# Fitting an antibody Fv to a sigma-70 region 2 domain protein

A surface that mixes nonpolar side chains with charged ones sets a binder two chemical problems at once. It has to cover the nonpolar groups closely, and it has to give any charge it shields from water a suitable partner. The target here, an RNA polymerase sigma-70 region 2 domain-containing protein from Eubacterium sp. An11, offered plenty of both kinds of residue.

Target sequence, possibly one domain of the full protein: MSLYMKGFITILQMGRKTMKDVQIIELFWQRDETALTEVENKYANYCFAIVWKILMNREDSEECVNNTWLAAWSTIPPKRPSILSNFLGRITRKFAISNLRKNTRTKGRICI

Starting antibody Fv: VH: QVQLQQSGPELVRPGASVKMSCKASGYTFTDFPMHWVKQRPGQALEWIGMINPDDGQTTLNQKFRGKATLNVDKSSNTAYMQLSSLTSEDSAVYYCARGVTVLKYWGQGTTLTVSS VL: DIQMTQSPASLSASVGETVTITCRASENIGNRLTWYQQKQGKSPQLLVYNADNLAEGVPSRFSGSGSGTQFSLKINSLQPEDFGGYFCQHYSSIPSTFGGGTKLEVK

Predicted complex (target, then binder):
């Protein structure tokens, strides 16, 4: 019912849980901010699991996941990932490692 | 690259039906919706509707309910539009276009002339 | 339905001039607006998407602006190939609707 009030994206998703990756990438290329909502809907749990295994801290992990969406927004375009989950996973892991080094440096040690 | 090839011009009588086609190439047909647009001289373009090729789900502009019927044939990568109960108001160029929301790729158009 | 009011309907200009075409939406559509060029006898071609993003391959003399209900397409230093039709489309809700179009003619 209320889905008819939200336009094309809502209609495309009727009866579906998530959007196809290729469609999400097209929204990024169109600079449609709905891309951020759709990528979060599809990949938030996946990215969180990656960073959680590294950081084991909820707030820091959520920050890394949120930064992953902003990084995707900044790099798609011109990137066009062939496997979106691998692309996002690499970005999220990069943020988690950076966060870990900051925390280790704060304790007087740098980990690689 | 992405190409949408539409069927040729049609000359039909009032009251008849017509079915026009849009053959897609250069991408995975089921990945993107197909839209249909009507263009009459001196009037704004009109969005007719869209179809999702992977499950055949359609969304029509209310103005075209009962007039337009959208279908796909996945095996031939072809979208179809049927227009029924034709009148002179249906004389127009009809386009297919591919896009999630923004219509980046357009067919060349099919001219329909409804004449007695 | 959201009404798109495009102006002017017709515009005469010379090569080298700068022109501006406007679209007004009857409701707030955010930035969900595209601009198309359509030359005589040809299918539409995408110029601008999301109100102000230039499509790939479109010359930088084209620019889009606006948000909410007021939008503009500006063409700096008109070239001979720029004469033809222009129209906007919103994609904020169902049905999507188009502006009435602008015919840009050589003076």
């Amino acid at each position: 019912m209320s889905l008819y009030m939200k336009g094309f994206i809502t209609i495309l998703q009727m009866g579906r849980k998530t959007m196809k990756d290729v469609q999400i990438i097209e929204l990024f290329w169109q600079r449609d901010e709905t891309a951020l909502t759709e990528v979060e809907n599809k990949y938030a749990n996946y990215c969180f699991a990656i960073v959680w295994k590294i950081l084991m801290n909820r707030e820091d992990s959520e920050e890394c996941v949120n930064n992953t969406w902003l990084a995707a927004w900044s790099t798609i375009p011109p990137k066009r990932p062939s496997i979106l989950s691998n692309f996002l996973g690499r970005i999220t892991r990069k943020f988690a490692i950076s966060n870990l080094r900051k925390n280790t440096r704060t304790k007087g040690r740098i980990c690689i | 690259q992405v190409q949408l090839q539409q069927s040729g011009p049609e000359l039909v009588r009032p009251g008849a039906s017509v079915k026009m086609s849009c053959k897609a190439s250069g991408y995975t047909f089921t990945d993107f919706p197909m839209h249909w647009v009507k263009q009459r001289p001196g009037q704004a373009l009109e969005w007719i509707g869209m179809i999702n090729p992977d499950d055949g789900q359609t969304t029509l502009n209310q103005k075209f309910r009962g007039k337009a019927t959208l279908n796909v044939d996945k095996s031939s990568n072809t979208a179809y539009m049927q227009l029924s109960s034709l009148t002179s108001e249906d004389s127009a160029v009809y386009y297919c276009a591919r896009g999630v929301t923004v219509l980046k790729y357009w067919g060349q158009g099919t001219t329909l002339t409804v004449s007695s | 339905d959201i009404q798109m009011t495009q102006s002017p309907a017709s515009l005469s200009a010379s090569v080298g001039e700068t022109v501006t075409i406007t679209c007004r939406a009857s409701e707030n559509i955010g930035n969900r607006l595209t601009w198309y060029q359509q030359k005589q006898g040809k299918s539409p071609q995408l110029l601008v998407y999301n109100a102000d993003n230039l499509a790939e391959g479109v010359p930088s003399r084209f620019s889009g602006s606006g948000s909410g209900t007021q939008f503009s397409l500006k063409i700096n230093s008109l070239q001979p190939e720029d004469f033809g039709g222009y129209f906007c489309q919103h994609y904020s809700s169902i049905p999507s609707t188009f502006g009435g179009g602008t015919k840009l003619e050589v003076k």

Every structure and outcome below came from a prediction model, so effects on binding are informed guesses and not measurements.

Binder residues carry H: for the heavy chain or L: for the light chain and are numbered sequentially along each chain, not by an antibody scheme. Residues without a prefix belong to the target. Each round altered the template, meaning the best design up to that point, and was judged against it. The first template was the starting Fv, which the model could not place on the target with confidence.

## Round 1: phenylalanine in place of L:Arg32

This substitution exchanged a positive charge in CDR-L1 for an aromatic ring. With the template's position uncertain, the arginine had no known partners. The variant scored below the template and was dropped. It had no reliable placement either, so contacts could not explain the result.

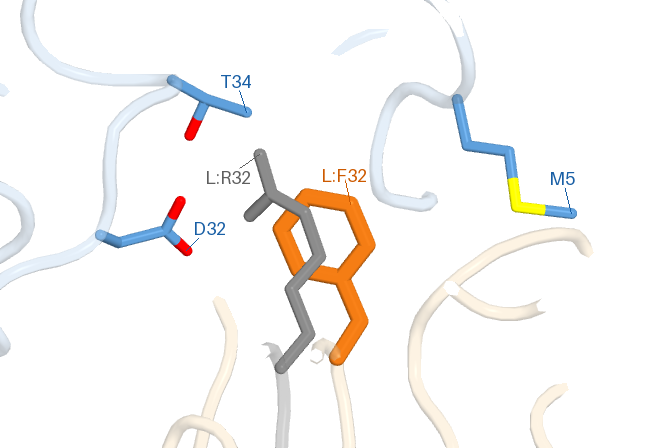
Phenylalanine in place of L:Arg32 near Met5, Asp32 and Thr34, with the old side chain in gray, the new one in orange and target residues in blue. Here and below, any dashes link polar atoms that lie close in one sampled model; some don't hold up in repeat predictions, and the text doesn't count them.

## Round 2: serine in place of H:Asp54

H:Asp54, in CDR-H2, likewise had no dependable contacts. Serine kept the position small and polar but removed its charge. The design scored below the template, and its orientation on the target remained unresolved.

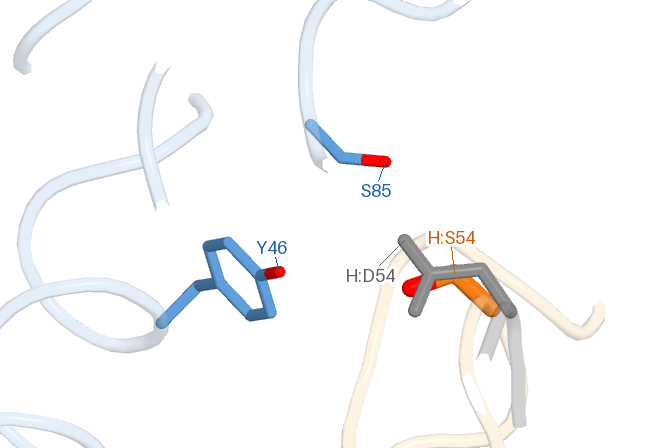
Serine in place of H:Asp54, with Tyr46 and Ser85 drawn and the old binder laid onto the new pose.

## Round 3: lysine in place of L:Tyr49, threonine in place of L:Ser93

A framework ring became a flexible cation, and a CDR-L3 serine gained a methyl group. Neither original residue had an established partner. Together the substitutions scored below the template. No trustworthy complex emerged, and their separate effects could not be told apart.

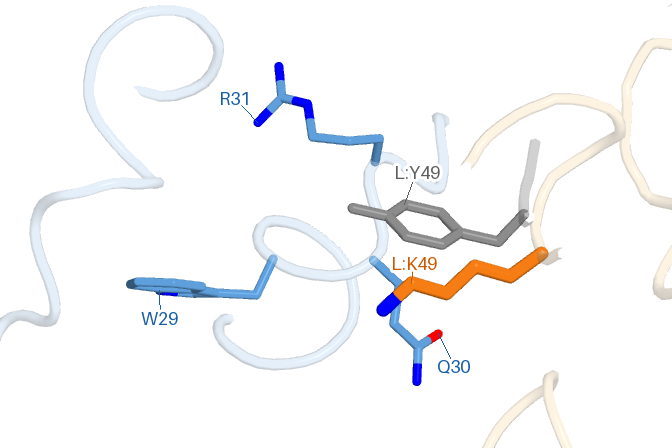
Lysine in place of L:Tyr49, shown with Trp29, Gln30 and Arg31.

## Round 4: tyrosine in place of H:Phe32

Tyrosine added a hydroxyl to a CDR-H1 ring whose surroundings on the target were unknown. This variant scored below the template. The model still could not settle on a placement, which left the cause open.

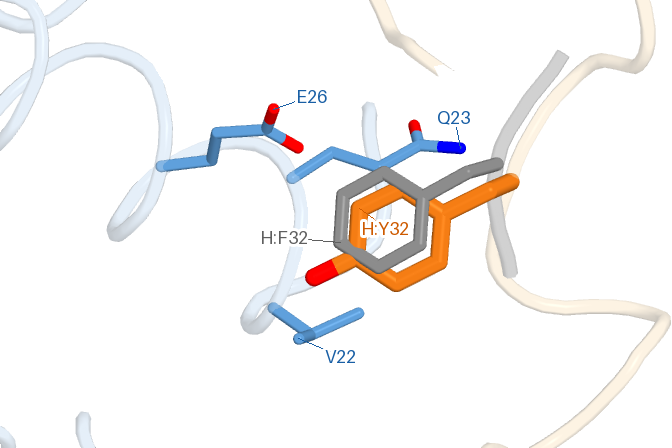
Tyrosine in place of H:Phe32, shown with Val22, Gln23 and Glu26.

## Round 5: glutamine in place of H:Asp54, threonine in place of H:Val102

The CDR-H2 acid became a longer, neutral amide, while a CDR-H3 valine became a polar residue of similar shape. No contacts could be assigned to either beforehand. The pair scored below the template, again without a credible interface. As in round 2, the charge at H:54 had been removed, though here the threonine could equally have been responsible.

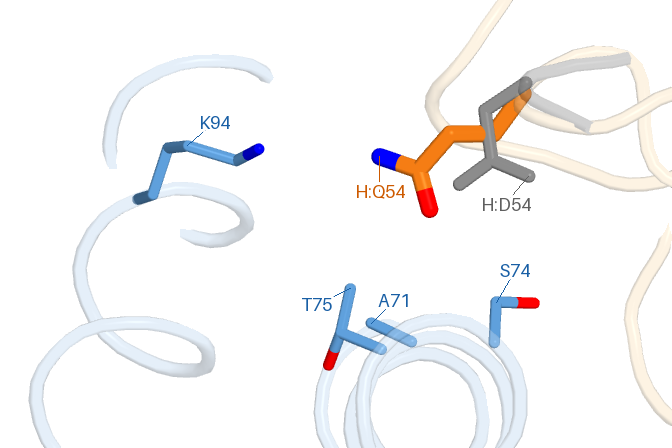
Glutamine in place of H:Asp54, with Ala71, Ser74, Thr75 and Lys94 drawn and the old binder laid onto the new pose.

## Round 6: alanine in place of H:Thr101

Alanine stripped a hydroxyl and a methyl group from a CDR-H3 residue with no defined partners. The result scored below the template. Its placement was too uncertain to show whether either group had been missed.

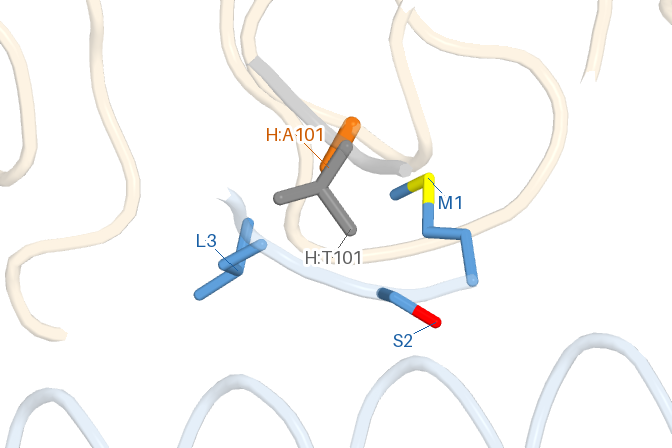
Alanine in place of H:Thr101, with Met1, Ser2 and Leu3 drawn and the old binder laid onto the new pose.

## Round 7: valine in place of L:Arg32

The CDR-L1 arginine, still without assigned contacts, gave way to a small branched side chain. Valine scored below the template and produced no convincing complex. Two nonpolar replacements of different sizes had now fallen short, which suggested that the charge or hydrogen bonding of arginine was useful here.

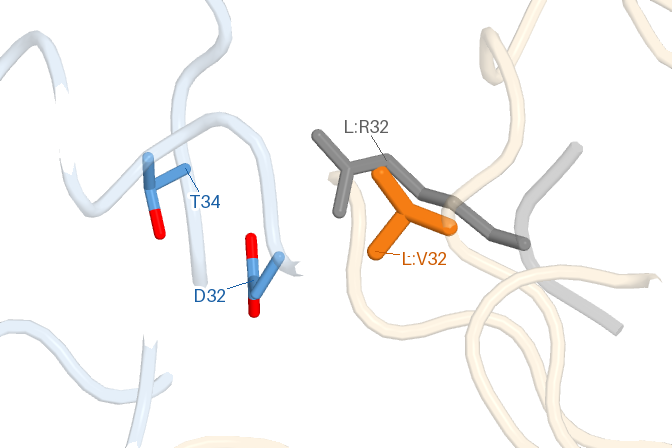
Valine in place of L:Arg32, shown with Asp32 and Thr34.

## Round 8: arginine in place of H:Asn52, valine in place of L:Ile94

A short amide in CDR-H2 became a long cation, and a CDR-L3 isoleucine lost one carbon. Neither old residue had contacts that could be trusted. The variant scored above the template and replaced it, carrying both substitutions forward.

The Fv now had a confident position on the target's N-terminal portion. H:Arg52 hydrogen-bonded to the backbone of Leu12 and Met14 and lay against Leu12 and Arg16, while L:Val94 rested on Gly7 and Phe8. Arginine can reach and donate to several backbone carbonyls, which may have outweighed the like charge of nearby Arg16. Neither substitution was tested alone, so the credit belonged to the pair.

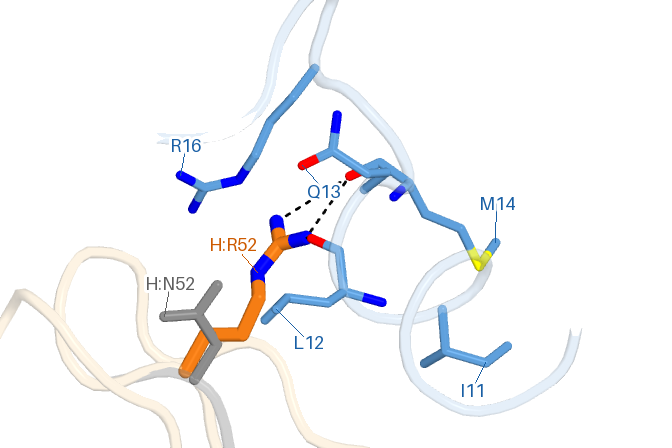
Arginine in place of H:Asn52, shown with Ile11, Leu12, Gln13, Met14 and Arg16.

## Round 9: glycine in place of H:Asp31, arginine in place of L:Tyr91

In the template, H:Asp31 of CDR-H1 touched Val22 and hydrogen-bonded to Gln23 through its own backbone. L:Tyr91 of CDR-L3 sat against Phe8. The double variant scored far below the template, and the confident placement disappeared. Glycine may have loosened the loop and given up a useful side chain, or arginine may have been a poor neighbor for the nonpolar Phe8. This round could not distinguish the two.

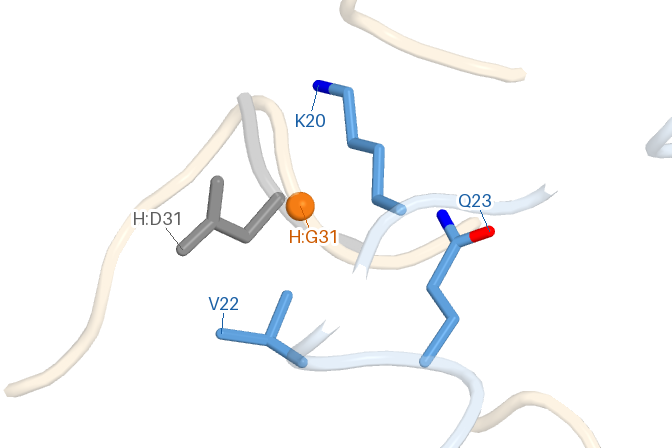
Glycine in place of H:Asp31, with Lys20, Val22 and Gln23 drawn and the variant laid onto the earlier design's pose.

## Round 10: asparagine in place of H:Asp31

The residue contacting Val22 and Gln23 was now changed alone, to an amide of almost the same size. Asparagine scored far below the template and left the Fv without a reliable position. Since it could in principle have kept both the shape and the backbone hydrogen bond, the likely loss was the negative charge, close to the target's Lys20. Glycine had lacked that charge too.

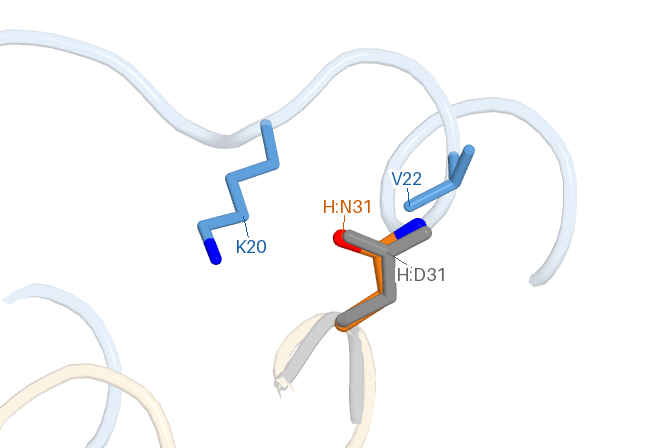
Asparagine in place of H:Asp31, with Lys20 and Val22 drawn and the variant laid onto the earlier design's pose.

## Round 11: arginine in place of L:Tyr49, alanine in place of L:Asn53

The framework residue L:Tyr49 hydrogen-bonded to the backbone of Trp29 and leaned on Gln30 and Arg31. L:Asn53, in CDR-L2, also touched Arg31. Replacing both gave a design that scored far below the template and could no longer be placed with confidence. A new cation beside Arg31 was plausibly repelled, but losing the ring or the asparagine contact could also have mattered.

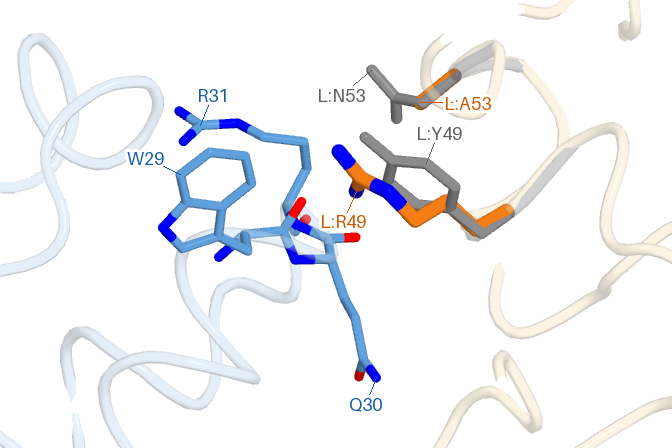
Arginine in place of L:Tyr49 and alanine in place of L:Asn53, with Trp29, Gln30 and Arg31 drawn and the variant laid onto the earlier design's pose.

## Round 12: phenylalanine in place of L:Tyr49

This substitution kept the ring that met Gln30 and Arg31 but removed the hydroxyl, at a residue hydrogen-bonded to the Trp29 backbone. It scored above the template and was carried forward.

L:Phe49 retained only the contact with Gln30, so the contacts did not explain the gain. Perhaps the hydrogen bond had not repaid the cost of taking a hydroxyl out of water. Alongside the lysine and arginine variants, each of which carried a second substitution, the result tentatively favored an uncharged ring.

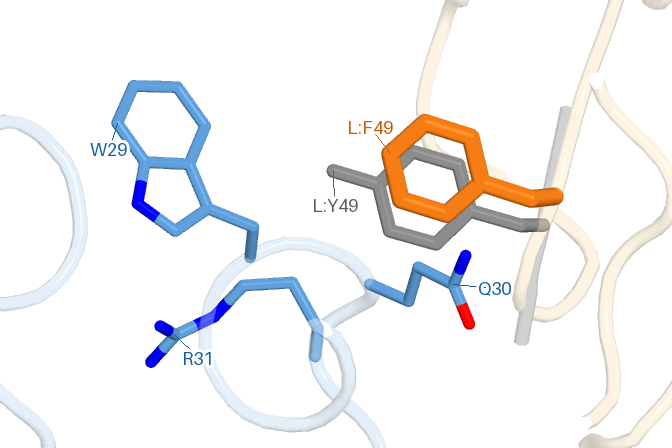
Phenylalanine in place of L:Tyr49, shown with Trp29, Gln30 and Arg31.

## Round 13: leucine in place of H:Val100

H:Val100, in CDR-H3, lay against Gln23 and Glu26. Leucine offered one more carbon and a branch farther from the backbone. The variant scored above the template and took its place.

H:Leu100 kept both contacts and also reached Ile9, Leu12 and Leu27. It probably filled a nonpolar recess that valine had been too short to occupy. The gain came despite the loss of a hydrogen bond between L:Asn50 and the backbone of Arg31.

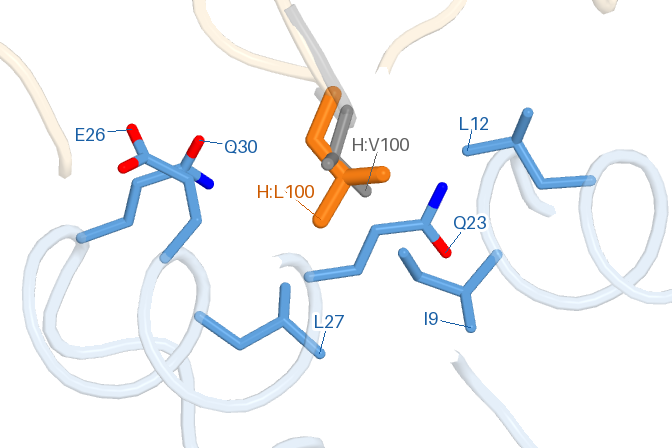
Leucine in place of H:Val100, shown with Ile9, Leu12, Gln23, Glu26, Leu27 and Gln30.

## Round 14: phenylalanine in place of H:Leu100

A larger, flat ring replaced the leucine that sat among Ile9, Leu12, Gln23, Glu26 and Leu27. Phenylalanine scored far below the template, and no dependable complex remained. The recess seemed to have limits of size and shape, with valine underfilling it and a rigid ring failing to fit. H:Leu100 stayed.

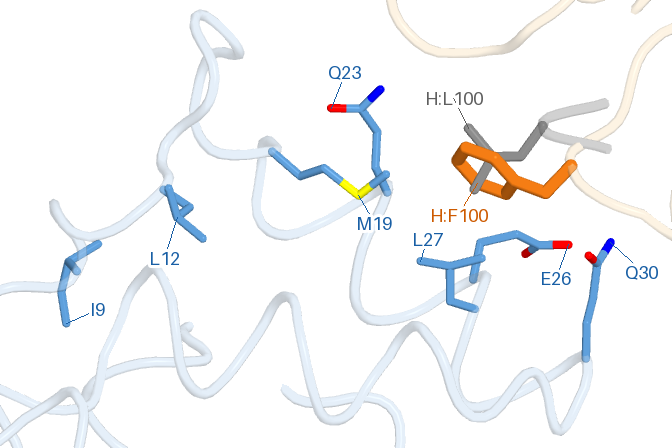
Phenylalanine in place of H:Leu100, shown with Ile9, Leu12, Met19, Gln23, Glu26, Leu27 and Gln30.

## Round 15: lysine in place of L:Asn31, glutamine in place of L:Ser93

L:Asn31, in CDR-L1, made no consistent contact with the target, and L:Ser93 only grazed Lys6, Gly7 and Phe8. The two substitutions together scored above the template, and both were kept.

L:Gln93 settled against Lys6, whereas L:Lys31 still had no lasting partner. Elsewhere, L:Asn50 came to rest on Arg31 and L:Val94 gained contact with Ile11. The longer glutamine may have helped seat CDR-L3, but an indirect effect of the lysine could not be excluded.

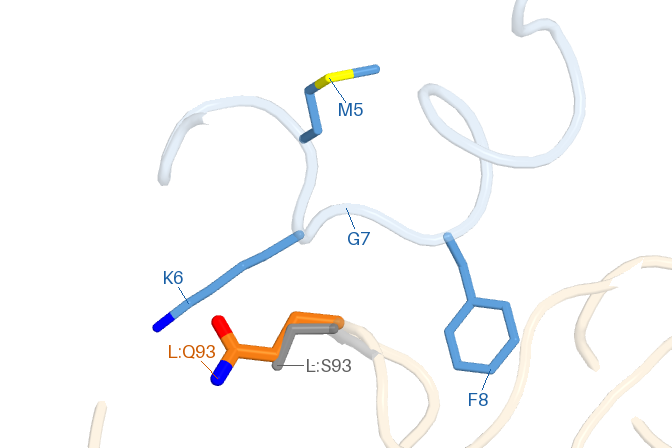
Glutamine in place of L:Ser93, shown with Met5, Lys6, Gly7 and Phe8.

## The resulting design

The design from round 15 was the best overall. It scored far above the starting Fv and had a confidently predicted interface. It differed from the start at H:Arg52, H:Leu100, L:Lys31, L:Phe49, L:Gln93 and L:Val94.

Final sequence: VH: QVQLQQSGPELVRPGASVKMSCKASGYTFTDFPMHWVKQRPGQALEWIGMIRPDDGQTTLNQKFRGKATLNVDKSSNTAYMQLSSLTSEDSAVYYCARGLTVLKYWGQGTTLTVSS VL: DIQMTQSPASLSASVGETVTITCRASENIGKRLTWYQQKQGKSPQLLVFNADNLAEGVPSRFSGSGSGTQFSLKINSLQPEDFGGYFCQHYSQVPSTFGGGTKLEVK

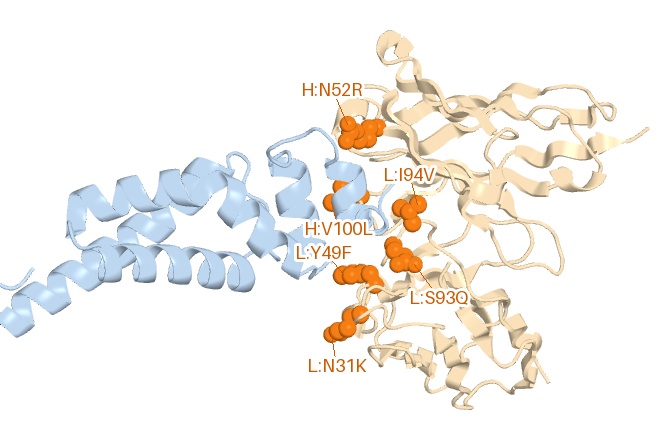
The whole final complex, with the target in pale blue, the binder in pale orange and side chains that differ from the start as orange spheres.

## What the predictions favor at this site

The center of the modelled interface was the nonpolar patch of Phe8, Ile9, Ile11, Leu12 and Leu27. H:Trp47, H:Met50, H:Thr101, L:Val94 and L:Ser96 surrounded Phe8, while H:Pro33, H:Met50 and H:Leu100 covered Leu12. The clearest preference was for a medium-sized aliphatic side chain at H:100, where leucine beat both valine and phenylalanine.

The edges called for opposite charges. On the basic side, H:Asp31 formed a salt bridge with Lys20, H:Asp54 with Arg16 and Lys20, and H:Asp55 with Arg16. Beside these acids, H:Arg52 held the backbone of Leu12 and Met14. On the other side, L:Arg32 paired with the target's Asp32 and hydrogen-bonded to Thr34. These pairings offered a possible explanation, in hindsight, for the early losses at H:54 and L:32. Gln30 received a hydrogen bond from H:Thr101 and contacts from H:Val102 and L:Phe49.

The predictions therefore favor close-fitting nonpolar side chains over the central patch, acids facing Arg16 and Lys20, arginine at H:52 and L:32, and a plain aromatic ring at L:49. They weigh most clearly against neutralizing H:Asp31 or putting a bulky ring at H:100. Cations at L:49 and L:91 also appear unfavorable, though each was tested only alongside another substitution.